The target is UrtE, the ATP-binding protein of a urea ABC transporter.

Target sequence: MLKVKDLHVAYGQSEALHGISFEGHANETVAIMGRNGMGKTTLFKSLMGVLPTKSGSIRVADQDVTRDESFRRVAKGIAYVPQGRMIFPTLTVEENIQTGLENAKEKRIPDEIYALFPVLWDMRRRKGGNLSGGQQQQLAIARALVTDPKVLLLDEPTEGIQPSIIKDIAKALNEIRRMRQLTIVVSEQVLSFAMDVADRLFVIEGGRLVHETTRADTDQQRIKSYLSV

Starting minibinder sequence: GYDDFTPKEKKAYKKSSKYLKKATYYFIEWMIYKQDGAPKKIIDKAKKKYFKNNNKAIKYANKIKKPDPIIMLLYLEGKATE

The predicted pose of the binder on its target:
Amino acid sequence: MLKVKDLHVAYGQSEALHGISFEGHANETVAIMGRNGMGKTTLFKSLMGVLPTKSGSIRVADQDVTRDESFRRVAKGIAYVPQGRMIFPTLTVEENIQTGLENAKEKRIPDEIYALFPVLWDMRRRKGGNLSGGQQQQLAIARALVTDPKVLLLDEPTEGIQPSIIKDIAKALNEIRRMRQLTIVVSEQVLSFAMDVADRLFVIEGGRLVHETTRADTDQQRIKSYLSV
Amino acid sequence: GYDDFTPKEKKAYKKSSKYLKKATYYFIEWMIYKQDGAPKKIIDKAKKKYFKNNNKAIKYANKIKKPDPIIMLLYLEGKATE
Repeated sequence: MLKVKDLHVAYGQSEALHGISFEGHANETVAIMGRNGMGKTTLFKSLMGVLPTKSGSIRVADQDVTRDESFRRVAKGIAYVPQGRMIFPTLTVEENIQTGLENAKEKRIPDEIYALFPVLWDMRRRKGGNLSGGQQQQLAIARALVTDPKVLLLDEPTEGIQPSIIKDIAKALNEIRRMRQLTIVVSEQVLSFAMDVADRLFVIEGGRLVHETTRADTDQQRIKSYLSV
Repeated sequence: GYDDFTPKEKKAYKKSSKYLKKATYYFIEWMIYKQDGAPKKIIDKAKKKYFKNNNKAIKYANKIKKPDPIIMLLYLEGKATE
């Protein structure tokens, strides 16, 4: 349940997004495909509130978050998994996940989090810095999920991750999307992953959405042509 | 545990947990800005917000006889990252 309308974002005097508009619906994964430098990360940083919006609007479950700081957007139902994971290396797996919990009556991690990512249960006492990159990615996703979001944003979640763990992430995202009726927005360059998780795909190029398709109607060669050199 | 806290301690625990959550998201912002090579002023602002909120979490945690140790560990994580 995400509505983005005419989003313009600048880096100083240079405009990096040139009127981005799209929606994400409940129980839907939207993939934003593109090469590096085409605006994927800028879009996600703007959605999470790390970069200010020049003009346009961002709404989550009919709440305007356009001018909110990222913490306030989290309170309104956005969760964000940044590129680079950003887990706490000296906190344990369990402690990392617990930093996302606000309910003062309990800091108990819901059993479904460990069901989605069994390795995190097995390693719950291990420090986050001692995990592999793929395990750290699963940890970052788990930490985001415990905020009970309506919209989950993932910025290139497969970068630098072994194929078997990419498959596990895809399965977990599909399961949690259905169970919680989430809107998931993922940025990617890896078309096979996008085909495993996304219901709709967009292509971003030069700070603009230049193509839109459903998974069923996807011309994979056309998408690959946007992603190549 | 929480059920054993006095009403005053339950209130402090709620506030401590709220500030811990805020600190977590300012830490993520701080790390993103460092990764991006943002201007020092922007990096330092995110760092200050992180420590401000973590210090508040510690302040309220100290009102509880057996506070959650994760709050102090998060503070030390920030100091090691500096």

All structures and changes in binding described here are computed predictions, not measurements.

## Trial 1: F27W/D36H

With F27W/D36H, both in the binder's first helix, the modelled interaction becomes much weaker. In the starting design, Phe27 rests against target Phe88 and Asp36 forms a salt bridge with target Lys45. The variant cannot be placed reliably, so its contacts are unknown. A bulkier ring or the loss of a negative charge could each be responsible. The starting design remains the parent sequence.

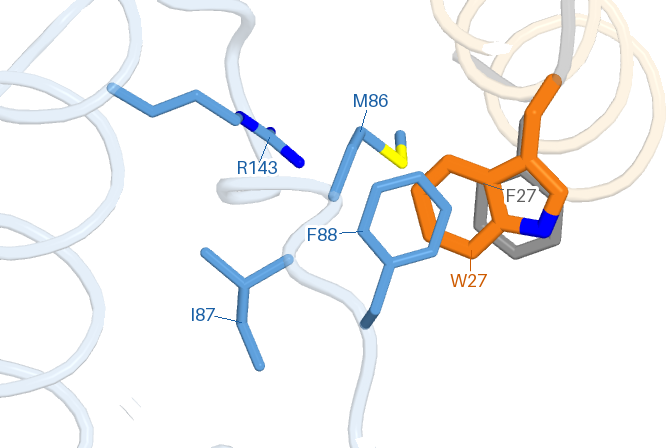
F27W laid onto the earlier pose, with the old side chain in gray, the new one in orange, and target Met86, Ile87, Phe88 and Arg143 in blue. Each close-up shows one of several predicted models, with close polar atoms joined by dashes; the description keeps to bonds found in a majority of the models.

## Trial 2: K22R/I70L

K22R/I70L strengthens the modelled interaction, and both mutations enter the parent sequence. In the third helix, Leu70 keeps isoleucine's contact with target Glu95 and also reaches target Gln98 and Thr99. In the first helix, Arg22 lies against target Phe71 as lysine did, but sits near the like charge of target Arg72. Leucine's broader packing seems the likelier source of the gain, although the two effects are not separated.

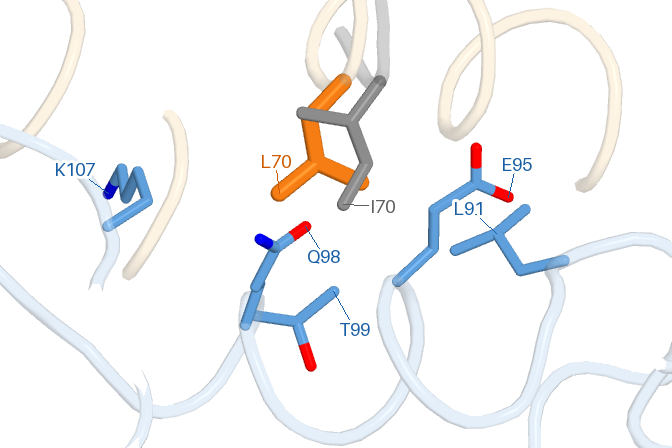
I70L beside target Glu95, Gln98 and Thr99.

## Trial 3: Y26I/M31W

The modelled interaction is essentially unchanged by Y26I/M31W, and this first-helix pair is not kept. Ile26 still touches target Phe71 but lacks tyrosine's hydrogen bond and packing with target Glu69. Trp31 stays on target Met86 while exchanging target Phe88 for Gly84. Contacts also come and go elsewhere, so gains may offset losses.

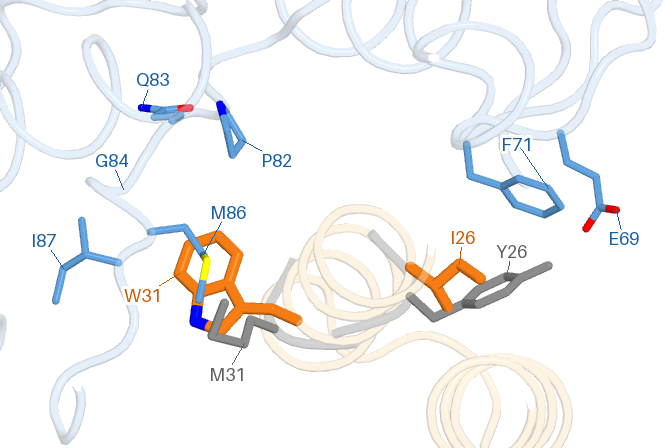
Y26I and M31W with target Glu69, Phe71, Gly84 and Met86.

## Trial 4: Y25F/L74P

Y25F/L74P makes the modelled interaction far weaker and is discarded. In the first helix, Phe25 retains tyrosine's contact with target Val74 but loses target Phe71. In the third, Pro74 gives up leucine's packing against target Phe88, and the binder shifts position. Proline cannot donate a backbone hydrogen bond and may distort the helix, though either mutation could contribute.

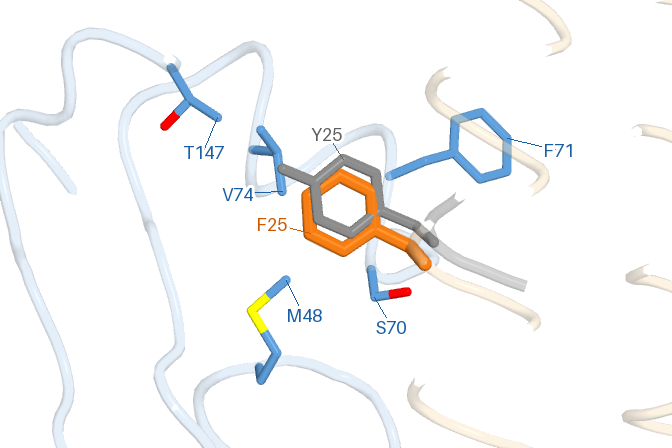
Y25F among target Met48, Phe71 and Val74.

## Trial 5: T24L/Y25M

After T24L/Y25M, the modelled interaction is weaker, so the parent sequence stands. Both first-helix side chains reach further across the target: Leu24 adds Thr99 and Arg143 to its Phe88 contact, and Met25 adds Met48 and Ser70 to Phe71 and Val74. However, binder Tyr26, Ile28 and Ile32 each lose packing, which suggests that the new residues fit at their neighbours' expense.

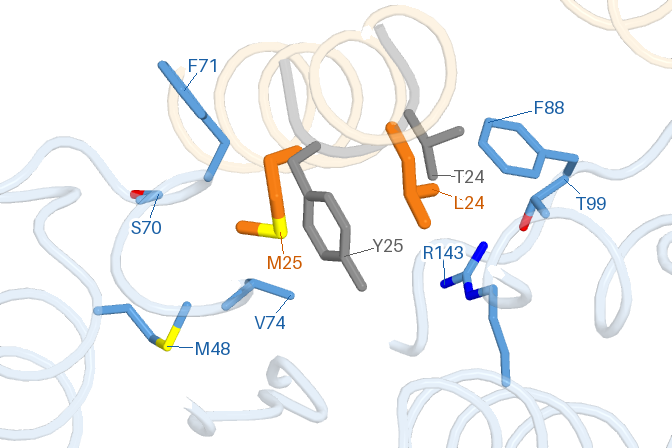
T24L and Y25M with target Met48, Phe71, Phe88, Thr99 and Arg143.

## Trial 6: T24V

T24V alone gives a stronger modelled interaction and is carried forward. Threonine touches only target Phe88, whereas valine also meets target Thr99. The two residues are similar in size and branching, but valine has a methyl group in place of the hydroxyl. A fully nonpolar side chain probably suits the adjacent aromatic ring better, without demanding much more room.

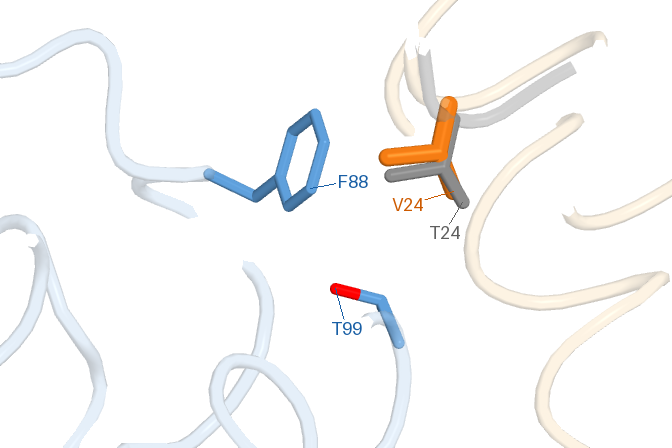
T24V next to target Phe88 and Thr99.

## Trial 7: Y25F/D68Q

A much weaker modelled interaction follows Y25F/D68Q, and neither mutation is retained. Phe25 again loses target Phe71, now lying against target Met48 and Val74. In a binder loop, neutral Gln68 loses aspartate's salt bridge to target Lys107 and finds no lasting partner. Both variants containing Y25F fare badly, hinting that the tyrosine hydroxyl matters, but each carries a second mutation.

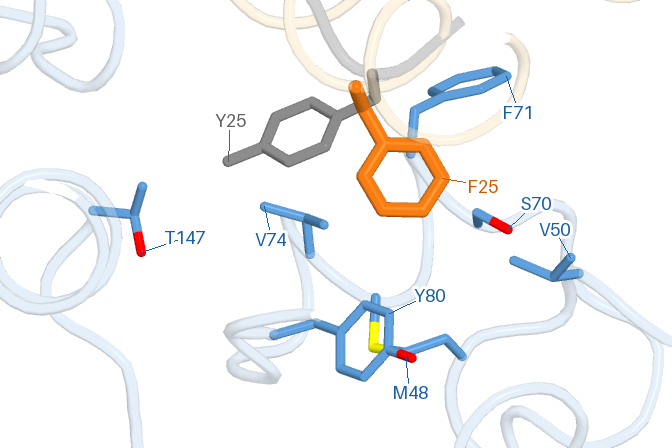
Y25F with target Met48, Phe71, Val74 and Tyr80.

## Trial 8: S17N/M72K

S17N/M72K leaves the modelled interaction about as strong as before, and the parent sequence is kept. Asn17, in the first helix, preserves serine's contact with target Ala104 and adds a hydrogen bond to target Lys107. Position 72, in the third helix, makes no consistent target contact with either side chain. The new bond may merely replace bonds to water.

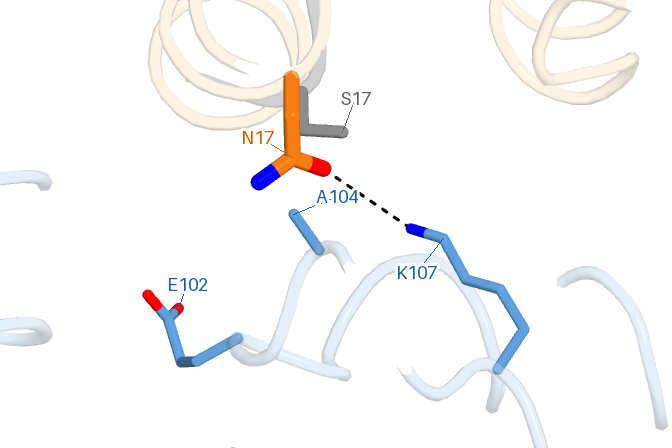
S17N near target Glu102, Ala104 and Lys107.

## Trial 9: R22L/L73H

The modelled interaction weakens with R22L/L73H, which is set aside. Leu22 maintains the contact with target Phe71 and removes the positive charge near target Arg72. His73, in the third helix, adds a hydrogen bond to target Glu95, which leucine only touches. These seemingly favourable changes do not explain the result. Losses elsewhere may, since binder Tyr26, Ile32 and Asp68 each give up a contact.

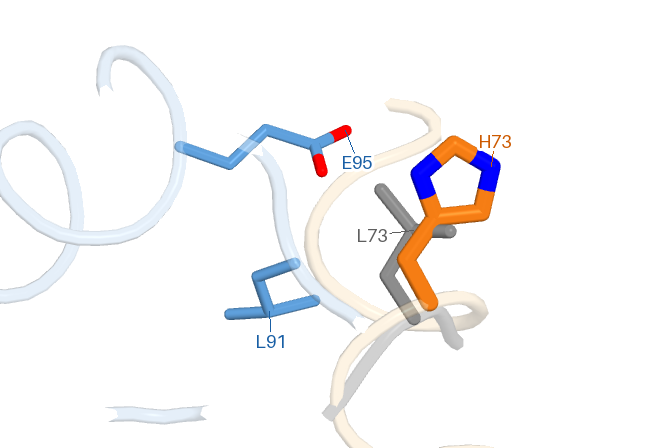
L73H alongside target Leu91 and Glu95.

## Trial 10: L20F/L74F

L20F/L74F yields a stronger modelled interaction, and the variant becomes the parent sequence. Phe20, in the first helix, reaches target Thr99, whereas leucine has no steady partner. Phe74 keeps target Phe88 and adds target Leu91. The larger rings plausibly cover this mostly nonpolar patch more completely, though neither can be credited alone. The gain comes despite the loss of the salt bridge between binder Asp68 and target Lys107.

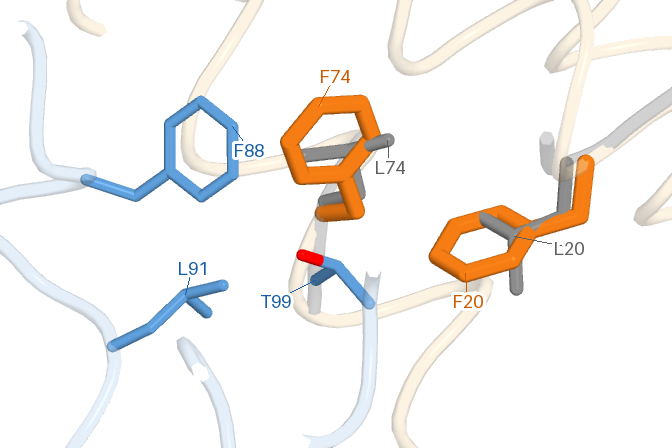
L20F and L74F with target Phe88, Leu91 and Thr99.

## Trial 11: Y25N/M31L

Under Y25N/M31L the modelled interaction gets far weaker, and the pair is dropped. Tyr25 spans target Met48, Phe71 and Val74, but the small, polar Asn25 reaches only Phe71. Leu31 preserves methionine's contact with target Met86. The binder shifts, and its Val24 and Ile28 lose target Phe88. Removal of the ring at position 25 is the more plausible cause.

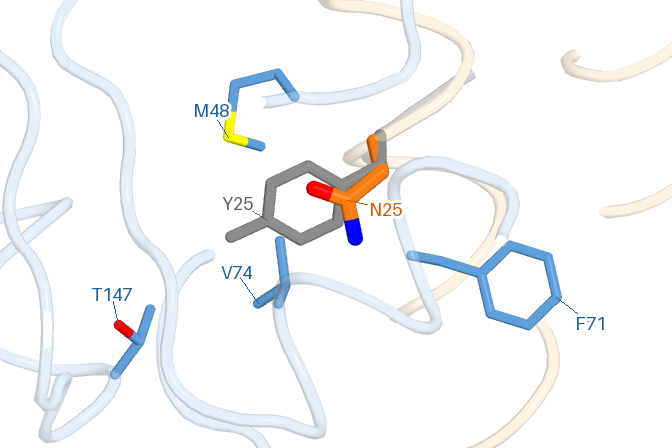
Y25N beside target Met48, Phe71 and Val74.

## Trial 12: Y26Q/E29K

Y26Q/E29K sharply weakens the modelled interaction and is not adopted. Gln26 loses tyrosine's contacts with target Glu69 and Phe71. One helical turn away, Lys29 trades glutamate's hydrogen bond to target Ser70 for packing against target Val50, while binder Val24 and Ile28 also lose contacts. Because Tyr26 is replaced without net cost in trial 3, suspicion falls on the charge reversal, although glutamine also forfeits the packing that isoleucine preserves.

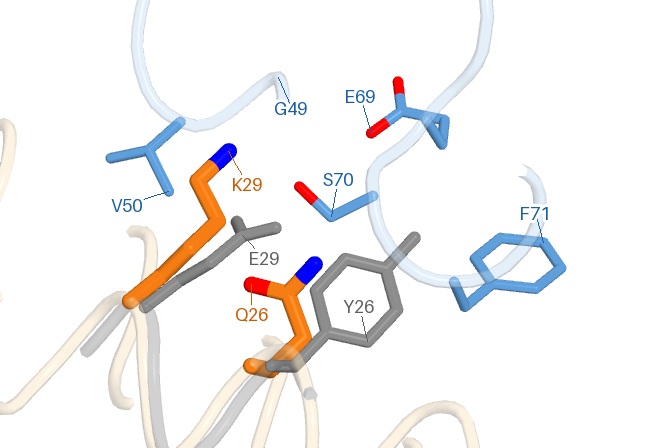
Y26Q and E29K with target Val50, Glu69, Ser70 and Phe71.

## Trial 13: V24A

The single mutation V24A makes the modelled interaction much weaker, so valine stays. Alanine only grazes target Phe88 and no longer reaches target Thr99. Removing two methyl groups probably leaves a gap in the interface, and the return of the salt bridge from binder Asp68 to target Lys107 does not compensate.

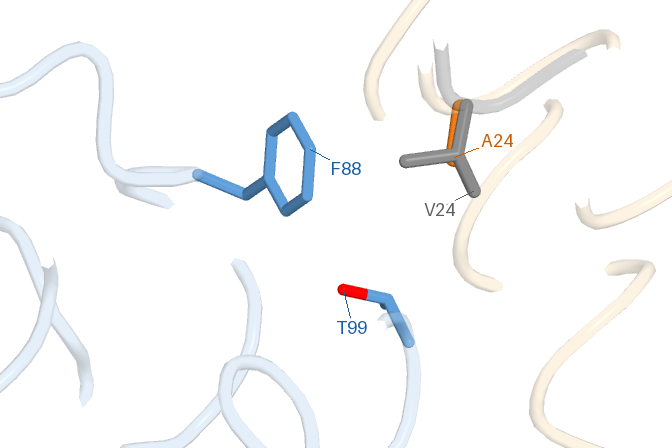
V24A next to target Phe88 and Thr99.

## Trial 14: F27Y/D68W

With F27Y/D68W, the modelled interaction holds roughly steady, and the parent sequence is unchanged. Tyr27 meets target Phe88 just as phenylalanine does. Trp68 lies against target Lys107, which aspartate hardly reaches in this parent sequence. The added hydroxyl and the bulky loop residue appear tolerated, with no evident joint benefit.

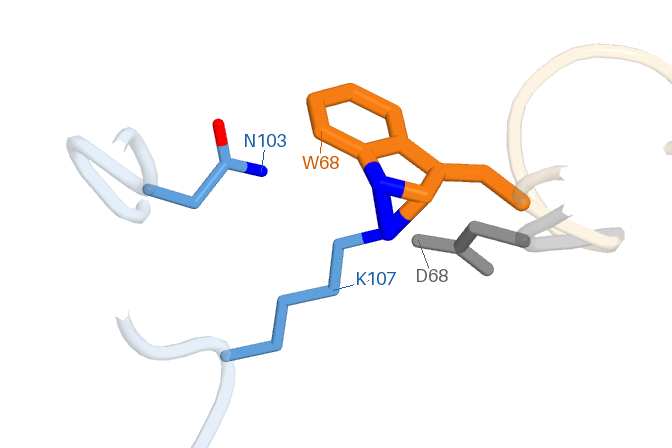
D68W near target Asn103 and Lys107.

## Trial 15: V24M/F74I

V24M/F74I produces a far weaker modelled interaction and is rejected. Met24 keeps valine's partners, target Phe88 and Thr99, while Ile74 holds target Phe88 but loses Leu91. Binder Ile28 and Leu70 also lose packing on this patch. The longer methionine may crowd its neighbours, as Leu24 may in trial 5, and isoleucine probably covers less surface than the ring it replaces.

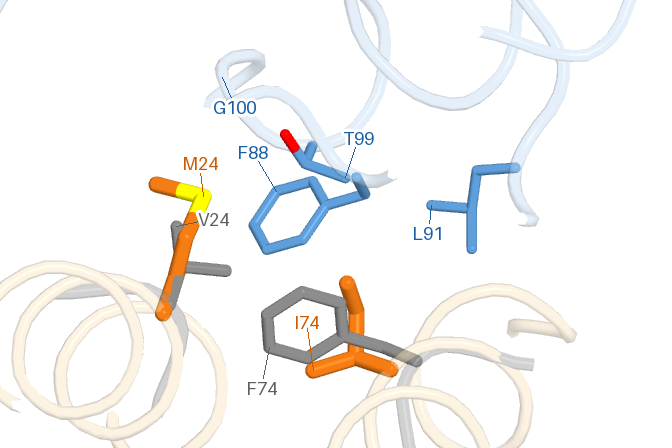
V24M and F74I with target Phe88, Leu91 and Thr99.

## Trial 16: Y33L/L73K

The modelled interaction is weaker with Y33L/L73K, and neither mutation is carried forward. Leu33, in the first helix, still touches target Val50 but cannot make tyrosine's hydrogen bond to its backbone. Lys73 turns leucine's marginal contacts with target Leu91 and Glu95 into packing, with a salt bridge to the latter. That gain is perhaps outweighed by lost hydrogen bonds, including the one from binder Glu29 to target Ser70.

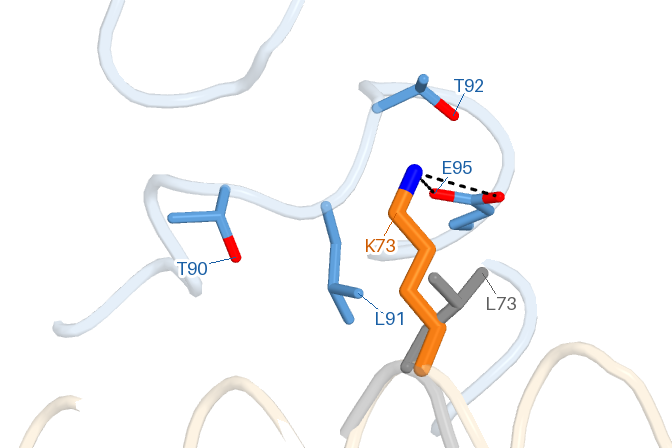
L73K alongside target Leu91 and Glu95.

## What the target favours

The best design comes from trial 10 and carries L20F/K22R/T24V/I70L/L74F. Its modelled interaction is much stronger than that of the starting design, and its interface is predicted with confidence.

Final sequence: GYDDFTPKEKKAYKKSSKYFKRAVYYFIEWMIYKQDGAPKKIIDKAKKKYFKNNNKAIKYANKIKKPDPLIMLFYLEGKATE

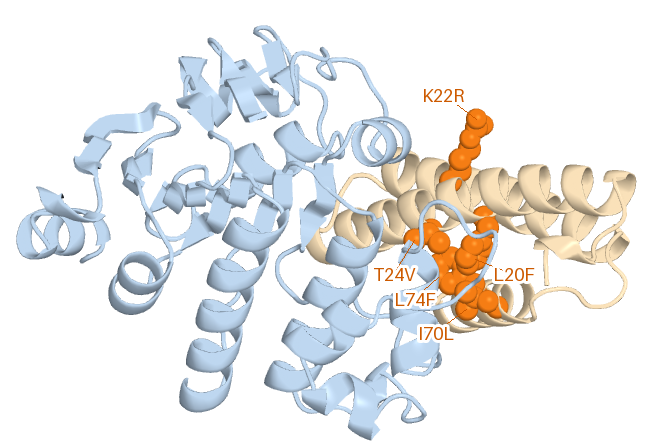
The final complex, with the target in pale blue, the binder in pale orange and side chains that differ from the start as orange spheres.

Above all, the predictions favour closely fitted nonpolar packing around target Phe88, Leu91 and Thr99. The clearest evidence is at binder position 24, where valine outperforms both threonine and alanine in single mutations. Phenylalanines at 20 and 74 and leucine at 70 are supported by paired mutations, while Ile28 and an aromatic residue at 27, phenylalanine or tyrosine, add to the patch.

Nearby, the predictions favour keeping binder Tyr25 across target Met48, Phe71 and Val74, since every variant replacing it fares worse, albeit always with a second mutation. The best design also retains polar links from binder Glu29 to target Ser70, Tyr33 to the backbone of target Val50, Asp36 to target Lys45, and the untested Glu77 to target Thr90.

On the evidence of paired mutations, the changes to avoid include longer side chains at binder position 24, tryptophan at 27, a positive charge at 29, and proline or isoleucine at 74. Variants adding polar bonds at 17 or 73 show no predicted gain, so preserving the existing polar links while refining the nonpolar fit appears the better course.